Side-chain swaps in a minibinder against an SRPBCC family protein

The target is an SRPBCC family protein from Litoreibacter: MKSPDIVVSQEVAAPLKVVWESWADFEGIDKFHDDVRKTTILTQAIPRGVGAVRLCELADGKNEIEEQIVEWEPMRKLGVEFKRTSLPIAQAQADFLFEPLGTDQTRIKMRFSFTPKGLLLRFMKPAMKRKMQRGFEQLLLSNKRFLEAD

The starting minibinder is: MSEEEVIEEIDEEAERVLEETGSLKEAYEFAVEKIREAREKGLLSNADYYVEEAEEYYNFITS

A model of the two together, with the target as the first chain:
């Protein structure tokens, strides 16, 4: 991803394979992500890997995101793009990079880029970035807590 | 001046309000007021669209 809008990272006290699988289980994000109420795989024949699509219904009861896997490098990289969303976002993409720091330690780096919907955005884009950055930090922290509690 | 240029100027003015006050609410309310004023002056044909856009962003940020 070139010139991401948001970059966040988290170290997790778990082996690379364990951390990777918690994300590779594409439907399973609602096991740890507090902002997602329910996840459904829309591509039942392709539940993971390039082309898999999930619908994430958000905890606010109002919004949803359809995401498609566009990059799949096991144990190293997961890339997704928004196919459709009810949020005021025209285009968005995220990738997750997984780096082993030791036998039982992994770094997750998330990069996110987006185009807000419409023209009246520039004064609000920094606030949108801050809100999303806090949400992504909490997402990674929730994944850490989920994996370290086991 | 095109509608896009009108909106760009309102955007820049609202950004200055945000910087000066530190209040997203004040900047948002300023932007909505200026969009409505521009409609009254005949400068925007799609004013309701831009007001709805601003509201969607504000609700997303403050939710």
């Amino acid at each position: 991803m070139k010139s991401p809008d948001i970059v966040v990272s988290q170290e997790v006290a778990a082996p690379l394979k364990v951390v990777w699988e918690s994300w590779a289980d594409f439907e399973g994000i609602d096991k740890f992500h507090d902002d997602v109420r329910k996840t459904t795989i829309l591509t039942q024949a392709i539940p993971r890997g390039v082309g898999a699509v999930r619908l994430c219904e958000l905890a606010d009861g109002k919004n949803e995101i359809e995401e498609q896997i566009v990059e799949w490098e096991p144990m190293r990289k997961l890339g997704v793009e928004f196919k459709r969303t009810s949020l005021p976002i025209a285009q968005a993409q995220a990738d997750f990079l997984f780096e082993p720091l030791g036998t039982d330690q992994t770094r997750i780096k998330m990069r996110f880029s987006f185009t807000p919907k419409g023209l009246l955005l520039r004064f609000m884009k920094p606030a949108m970035k801050r809100k999303m950055q806090r949400g992504f930090e909490q997402l990674l922290l929730s994944n850490k807590r989920f994996l370290e509690a086991d | 001046m095109s509608e896009e240029e009108v909106i760009e100027e309102i955007d820049e003015e609202a950004e200055r309000v945000l910087e000066e006050t530190g209040s997203l609410k004040e900047a948002y309310e300023f932007a909505v007021e200026k969009i409505r004023e521009a409609r009254e002056k005949g400068l925007l044909s799609n004013a309701d669209y831009y007001v709805e856009e601003a509201e969607e962003y504000y609700n997303f940020i403050t939710s």

Every structure and every effect on binding described here is computed rather than measured.

The first mutant, A38G/E53A/Y57T, is predicted to strengthen binding greatly and becomes the current lead. On binder helix 3, Glu53 and Tyr57 originally hydrogen-bond to the target's loop backbone between Lys117 and Leu119. Their smaller replacements give up those bonds: Ala53 rests against target Lys117, and Thr57 keeps contact with target Pro88, Met124 and Met128. Position 38 on helix 2 has no steady contact either way. Less bulk may let the loop settle better, but no single swap can be credited.

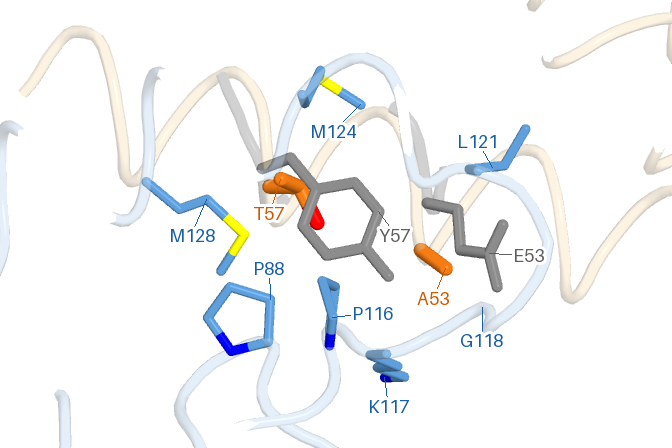
Y57T and E53A, old side chains gray and new ones orange, with target residues including Pro88, Lys117, Met124 and Met128 in blue. Dashes in these pictures mark polar contacts in a single prediction; the text goes by what most predictions agree on, which may be fewer bonds.

A14F brings a large predicted loss against the current lead. Ala14 on binder helix 1 touches target Phe123. Phenylalanine also reaches target Leu119 and Leu120, but the binder docks differently, suggesting that the original arrangement has no room for the ring.

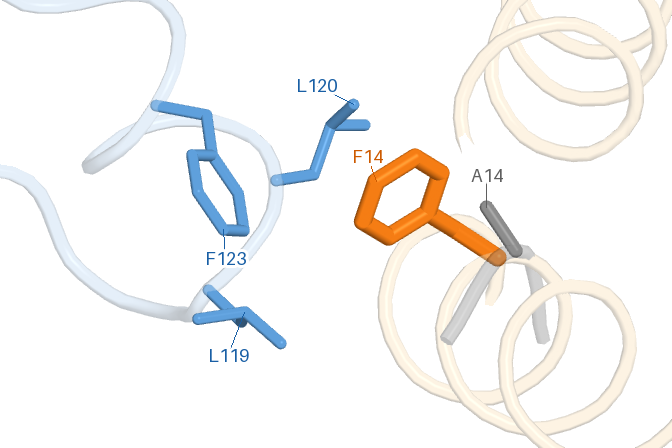
A14F with target Leu119, Leu120 and Phe123, the old binder overlaid on the new pose.

With A27Y, predicted binding is much weaker. On binder helix 2, tyrosine keeps alanine's contact with target Phe123 and adds Met124. However, binder Ala14 and Ala31 lose Phe123, and binder Asp11 loses its hydrogen bond to that residue's backbone. The tyrosine probably intrudes on the hollow that holds the target's ring.

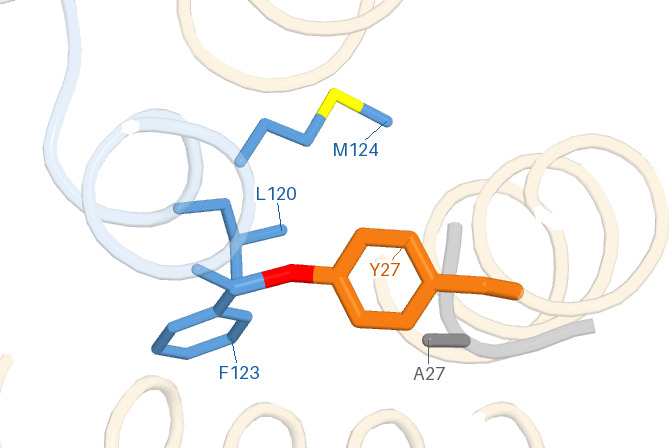
A27Y beside target Leu120, Phe123 and Met124.

D11F/A14E/Y50A is predicted to diminish binding sharply. The mutant cannot be placed reliably, so its contacts are unknown. Phenylalanine cannot reproduce binder Asp11's hydrogen bonds to the backbone of target Arg122 and Phe123, and Glu14 would put a charge beside that nonpolar ring. Binder Tyr50 only grazes target Gly118 beforehand.

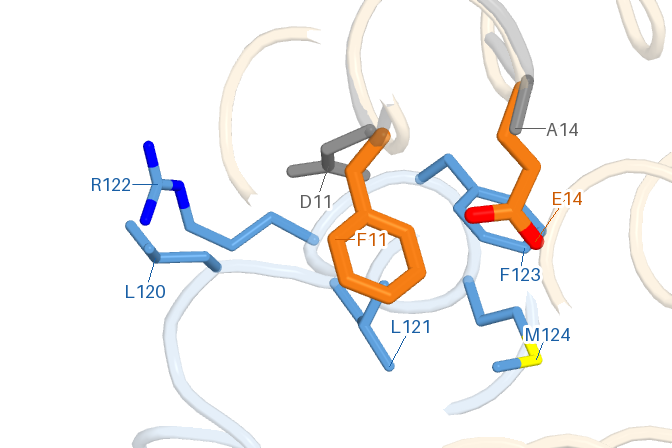
D11F and A14E overlaid on the earlier pose, with target Leu120 through Met124.

D11H is predicted to weaken binding. Histidine on helix 1 lies against target Arg122 and Phe123 without hydrogen-bonding to their backbone. Aspartate's carboxylate is a good acceptor for backbone NH groups, and a new salt bridge from binder Glu8 to target Arg122 apparently fails to compensate.

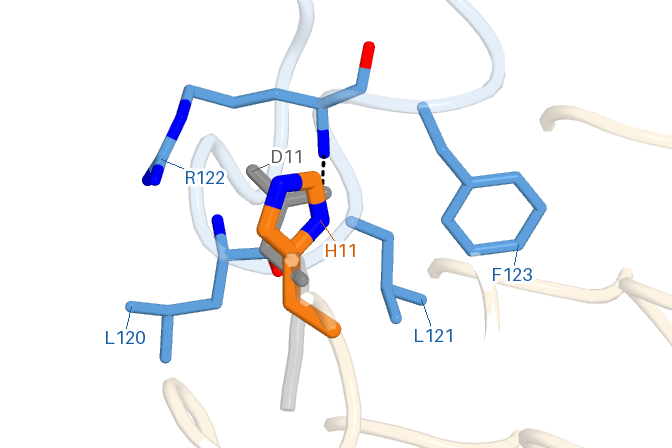
D11H beside target Leu120 through Phe123.

E4L/A14V/S63T gives a large predicted loss. Binder Leu4 only brushes target Leu119, and Val14 still meets target Phe123. At the binder's tail, Thr63 loses serine's hydrogen bonds to target Lys131, while binder Asp11 trades its backbone bond to target Arg122 for a salt bridge. Either branched side chain could be disturbing a close fit.

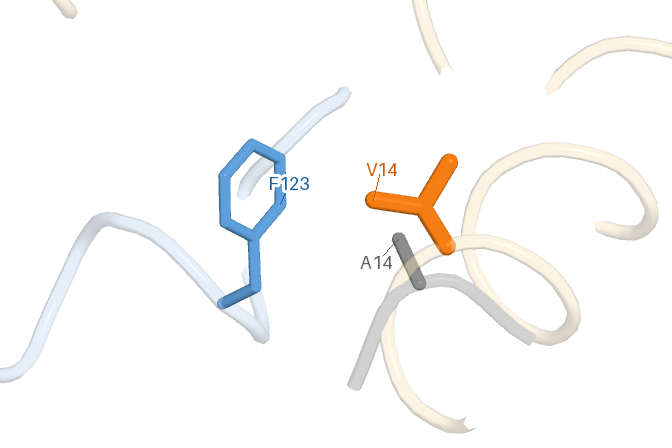
A14V next to target Phe123.

For E15H/Y28F/A54I, predicted binding is far weaker. Binder His15 retains target Phe123, Phe28 settles against target Met124, and Ile54 reaches target Leu120 and Leu121, whereas the old Tyr28 and Ala54 scarcely touch the target. Binder Ala53 loses target Lys117. The extra bulk at 54 may displace the loop, though the contacts do not clearly explain the loss.

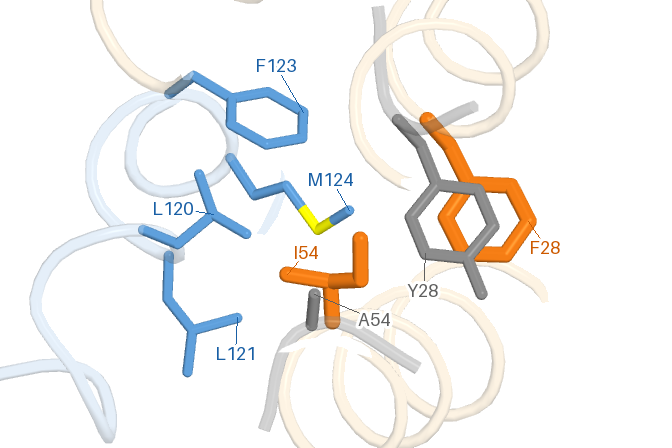
A54I and Y28F with target Leu120, Leu121, Phe123 and Met124.

D11H/A14L/I61V is predicted to weaken binding greatly. Binder His11 bonds to the backbone of target Leu119 and Leu120 instead of Arg122 and Phe123. Binder Leu14 keeps target Phe123 while Leu24 loses it, and the shorter Val61 no longer reaches target Met124. The loop seems to be held differently, and any of the swaps could contribute.

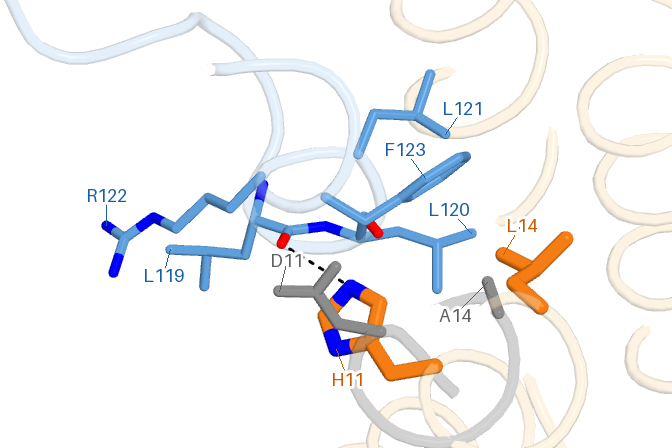
D11H and A14L along target Leu119 through Phe123.

A large predicted loss follows D11P/E15D/F60Y. No dependable pose emerges, so only chemistry offers clues. Proline removes the Asp11 carboxylate and tends to distort a helix, and Asp15 shortens a side chain that meets target Phe123. Tyr60 adds a hydroxyl where binder Phe60 sits among the target's nonpolar Leu87, Pro88, Met128 and Met132.

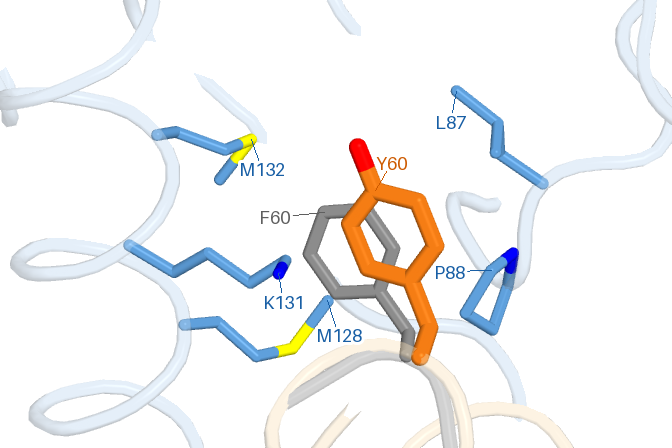
F60Y overlaid on the earlier pose, with target Leu87, Pro88, Met128, Lys131 and Met132.

D11E is predicted to diminish binding. Glutamate preserves the charge and the backbone hydrogen bonds to target Arg122 and Phe123, while its packing moves from target Leu121 to Phe123. The bonds alone are apparently not enough, and the longer chain may make them with less favorable geometry.

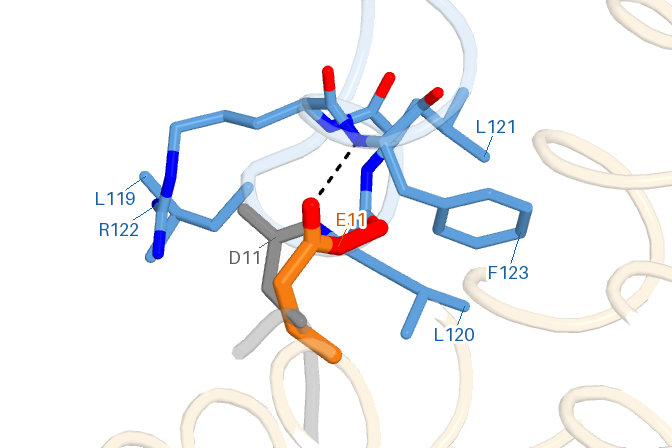
D11E beside target Leu119 through Phe123.

With D11K, predicted binding is much weaker. Lysine bonds to the backbone of target Leu119 in place of Arg122 and Phe123, and binder Ala31 loses target Phe123. An ammonium group cannot accept hydrogen bonds as aspartate does, and it may also be repelled by target Arg122.

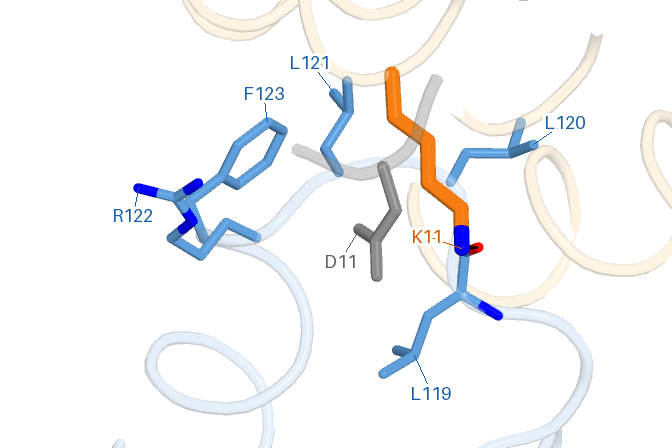
D11K beside target Leu119 through Phe123.

E4D leaves predicted binding about the same, and the current lead stays. Glu4, early in binder helix 1, has no steady contact, while aspartate touches target Leu119. This peripheral contact seems to add little.

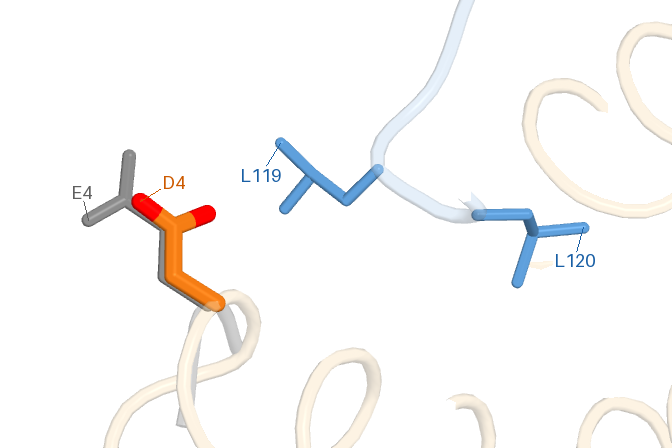
E4D near target Leu119 and Leu120.

E15R is predicted to boost binding and is carried into the current lead. Both side chains lie against target Phe123. Binder Ile7 gains target Leu121, binder Glu8 gains target Leu120, and binder Leu24 moves from target Phe123 to Met124. Arginine's flat, positive end may suit an aromatic ring better than a carboxylate does, although the contacts do not establish a cation–pi interaction.

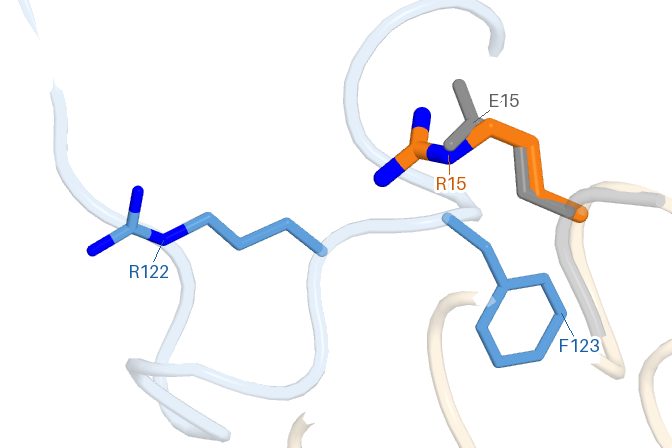
E15R with target Arg122 and Phe123.

E8Y/L24F/A27Q brings a large predicted loss against this updated lead. Binder Tyr8 gives up target Leu120, Phe24 meets target Ala127 instead of Met124, and Gln27 stays against target Phe123. Enlarging positions 24 and 27 plausibly crowds the target, and glutamine brings a polar group to a nonpolar site.

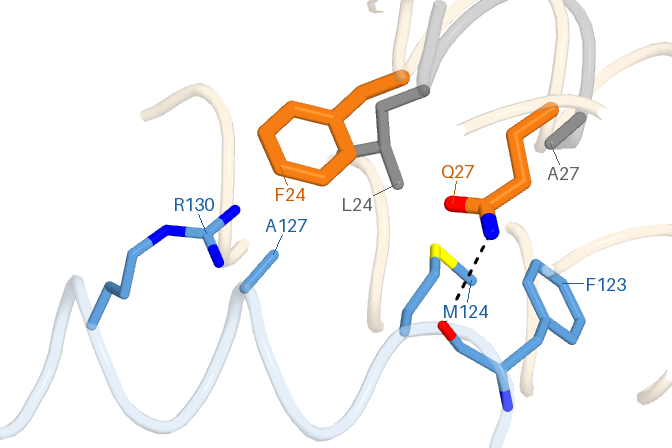
L24F and A27Q with target Phe123, Met124, Ala127 and Arg130.

D11S/L24M/F60L is predicted to weaken binding sharply. The binder shifts, with Ser11 bonding to the backbone of target Leu119 and Leu120, and Met24 touching target Phe123 rather than Met124. Binder Leu60 keeps target Pro88 but loses Leu87, Lys131 and Met132. Anchors on helices 1 and 3 appear to loosen together.

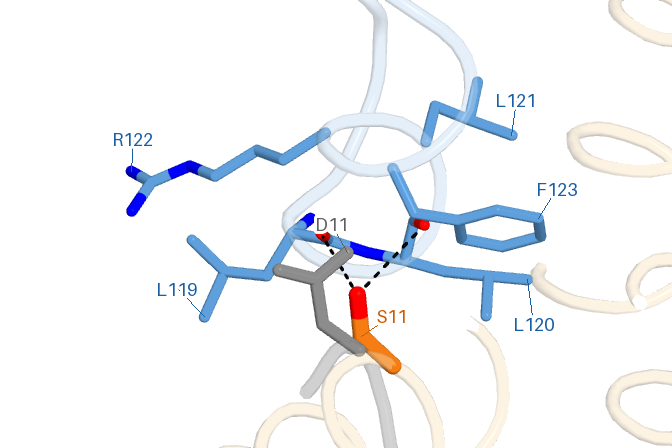
D11S along target Leu119 through Phe123.

For R15L/L24A/A54F, predicted binding is far weaker. Binder Leu15 still meets target Phe123, but Ala24 loses target Met124. Phe54 presses on target Leu121 and Phe123, where alanine only skims the surface, and binder Glu4, Ile7 and Tyr49 lose loop contacts. The new ring may take up space the loop needs, though its effect is not isolated.

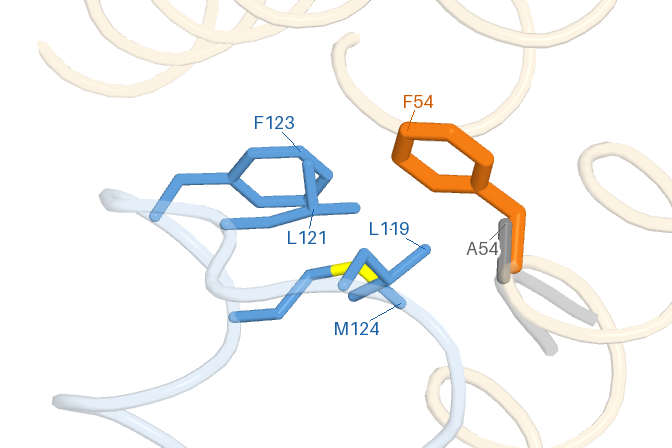
A54F among target Leu119, Leu121, Phe123 and Met124.

D11F/A14P/I61V gives a large predicted loss. Binder Phe11 touches target Leu120 and Leu121 but lacks aspartate's backbone bonds. Pro14 still meets target Phe123, yet probably strains helix 1, and Val61 again loses target Met124.

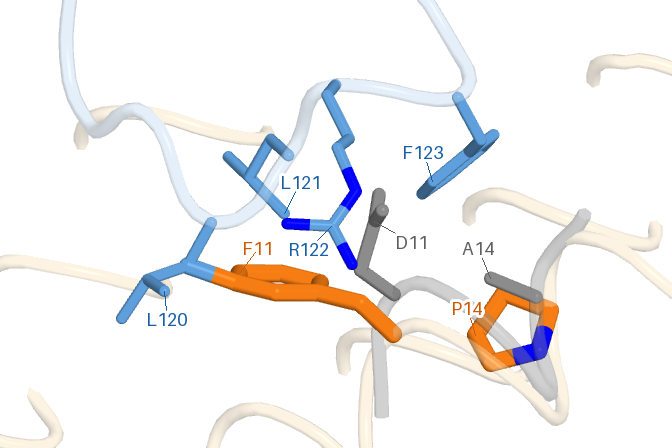
D11F and A14P with target Leu120 through Phe123.

The best design overall is A38G/E53A/Y57T plus E15R, with a confidently modelled interface and far stronger predicted binding than the start: MSEEEVIEEIDEEARRVLEETGSLKEAYEFAVEKIREGREKGLLSNADYYVEAAEETYNFITS

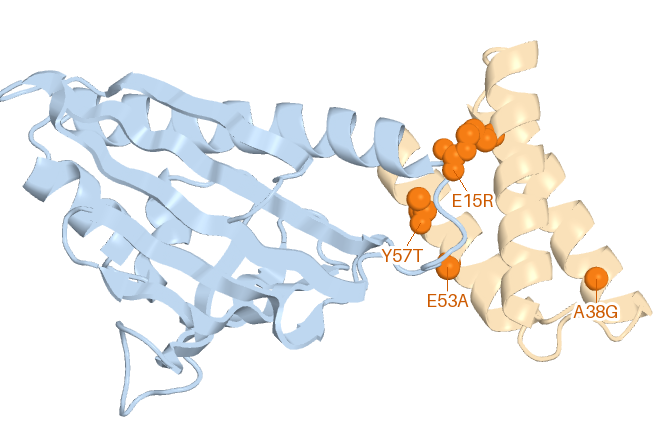
The final complex, target pale blue and binder pale orange, with the side chains changed by E15R/A38G/E53A/Y57T as orange spheres.

The predictions favor a binder that holds the target's Lys117 to Phe123 loop while leaving it room. Binder position 11 wants aspartate, which bonds to the backbone of target Arg122 and Phe123; even glutamate does less well. Alanines at binder positions 14, 27 and 31 cradle target Phe123, with arginine preferred to glutamate at 15. The smaller Ala53 and Thr57 are favored as a set with Gly38.

Nonpolar side chains carry much of the rest. Binder Ile7 meets the loop's leucines, Leu24 and Ile61 meet target Met124, and Phe60 covers target Leu87, Pro88 and Met132, while binder Ser63 hydrogen-bonds to target Lys131. None of these is swapped alone, so the case for each is less direct. The predictions argue against aromatic rings at 14 or 27 and, more tentatively, against bulk at 54, proline in helix 1 and smaller side chains at 60 or 61.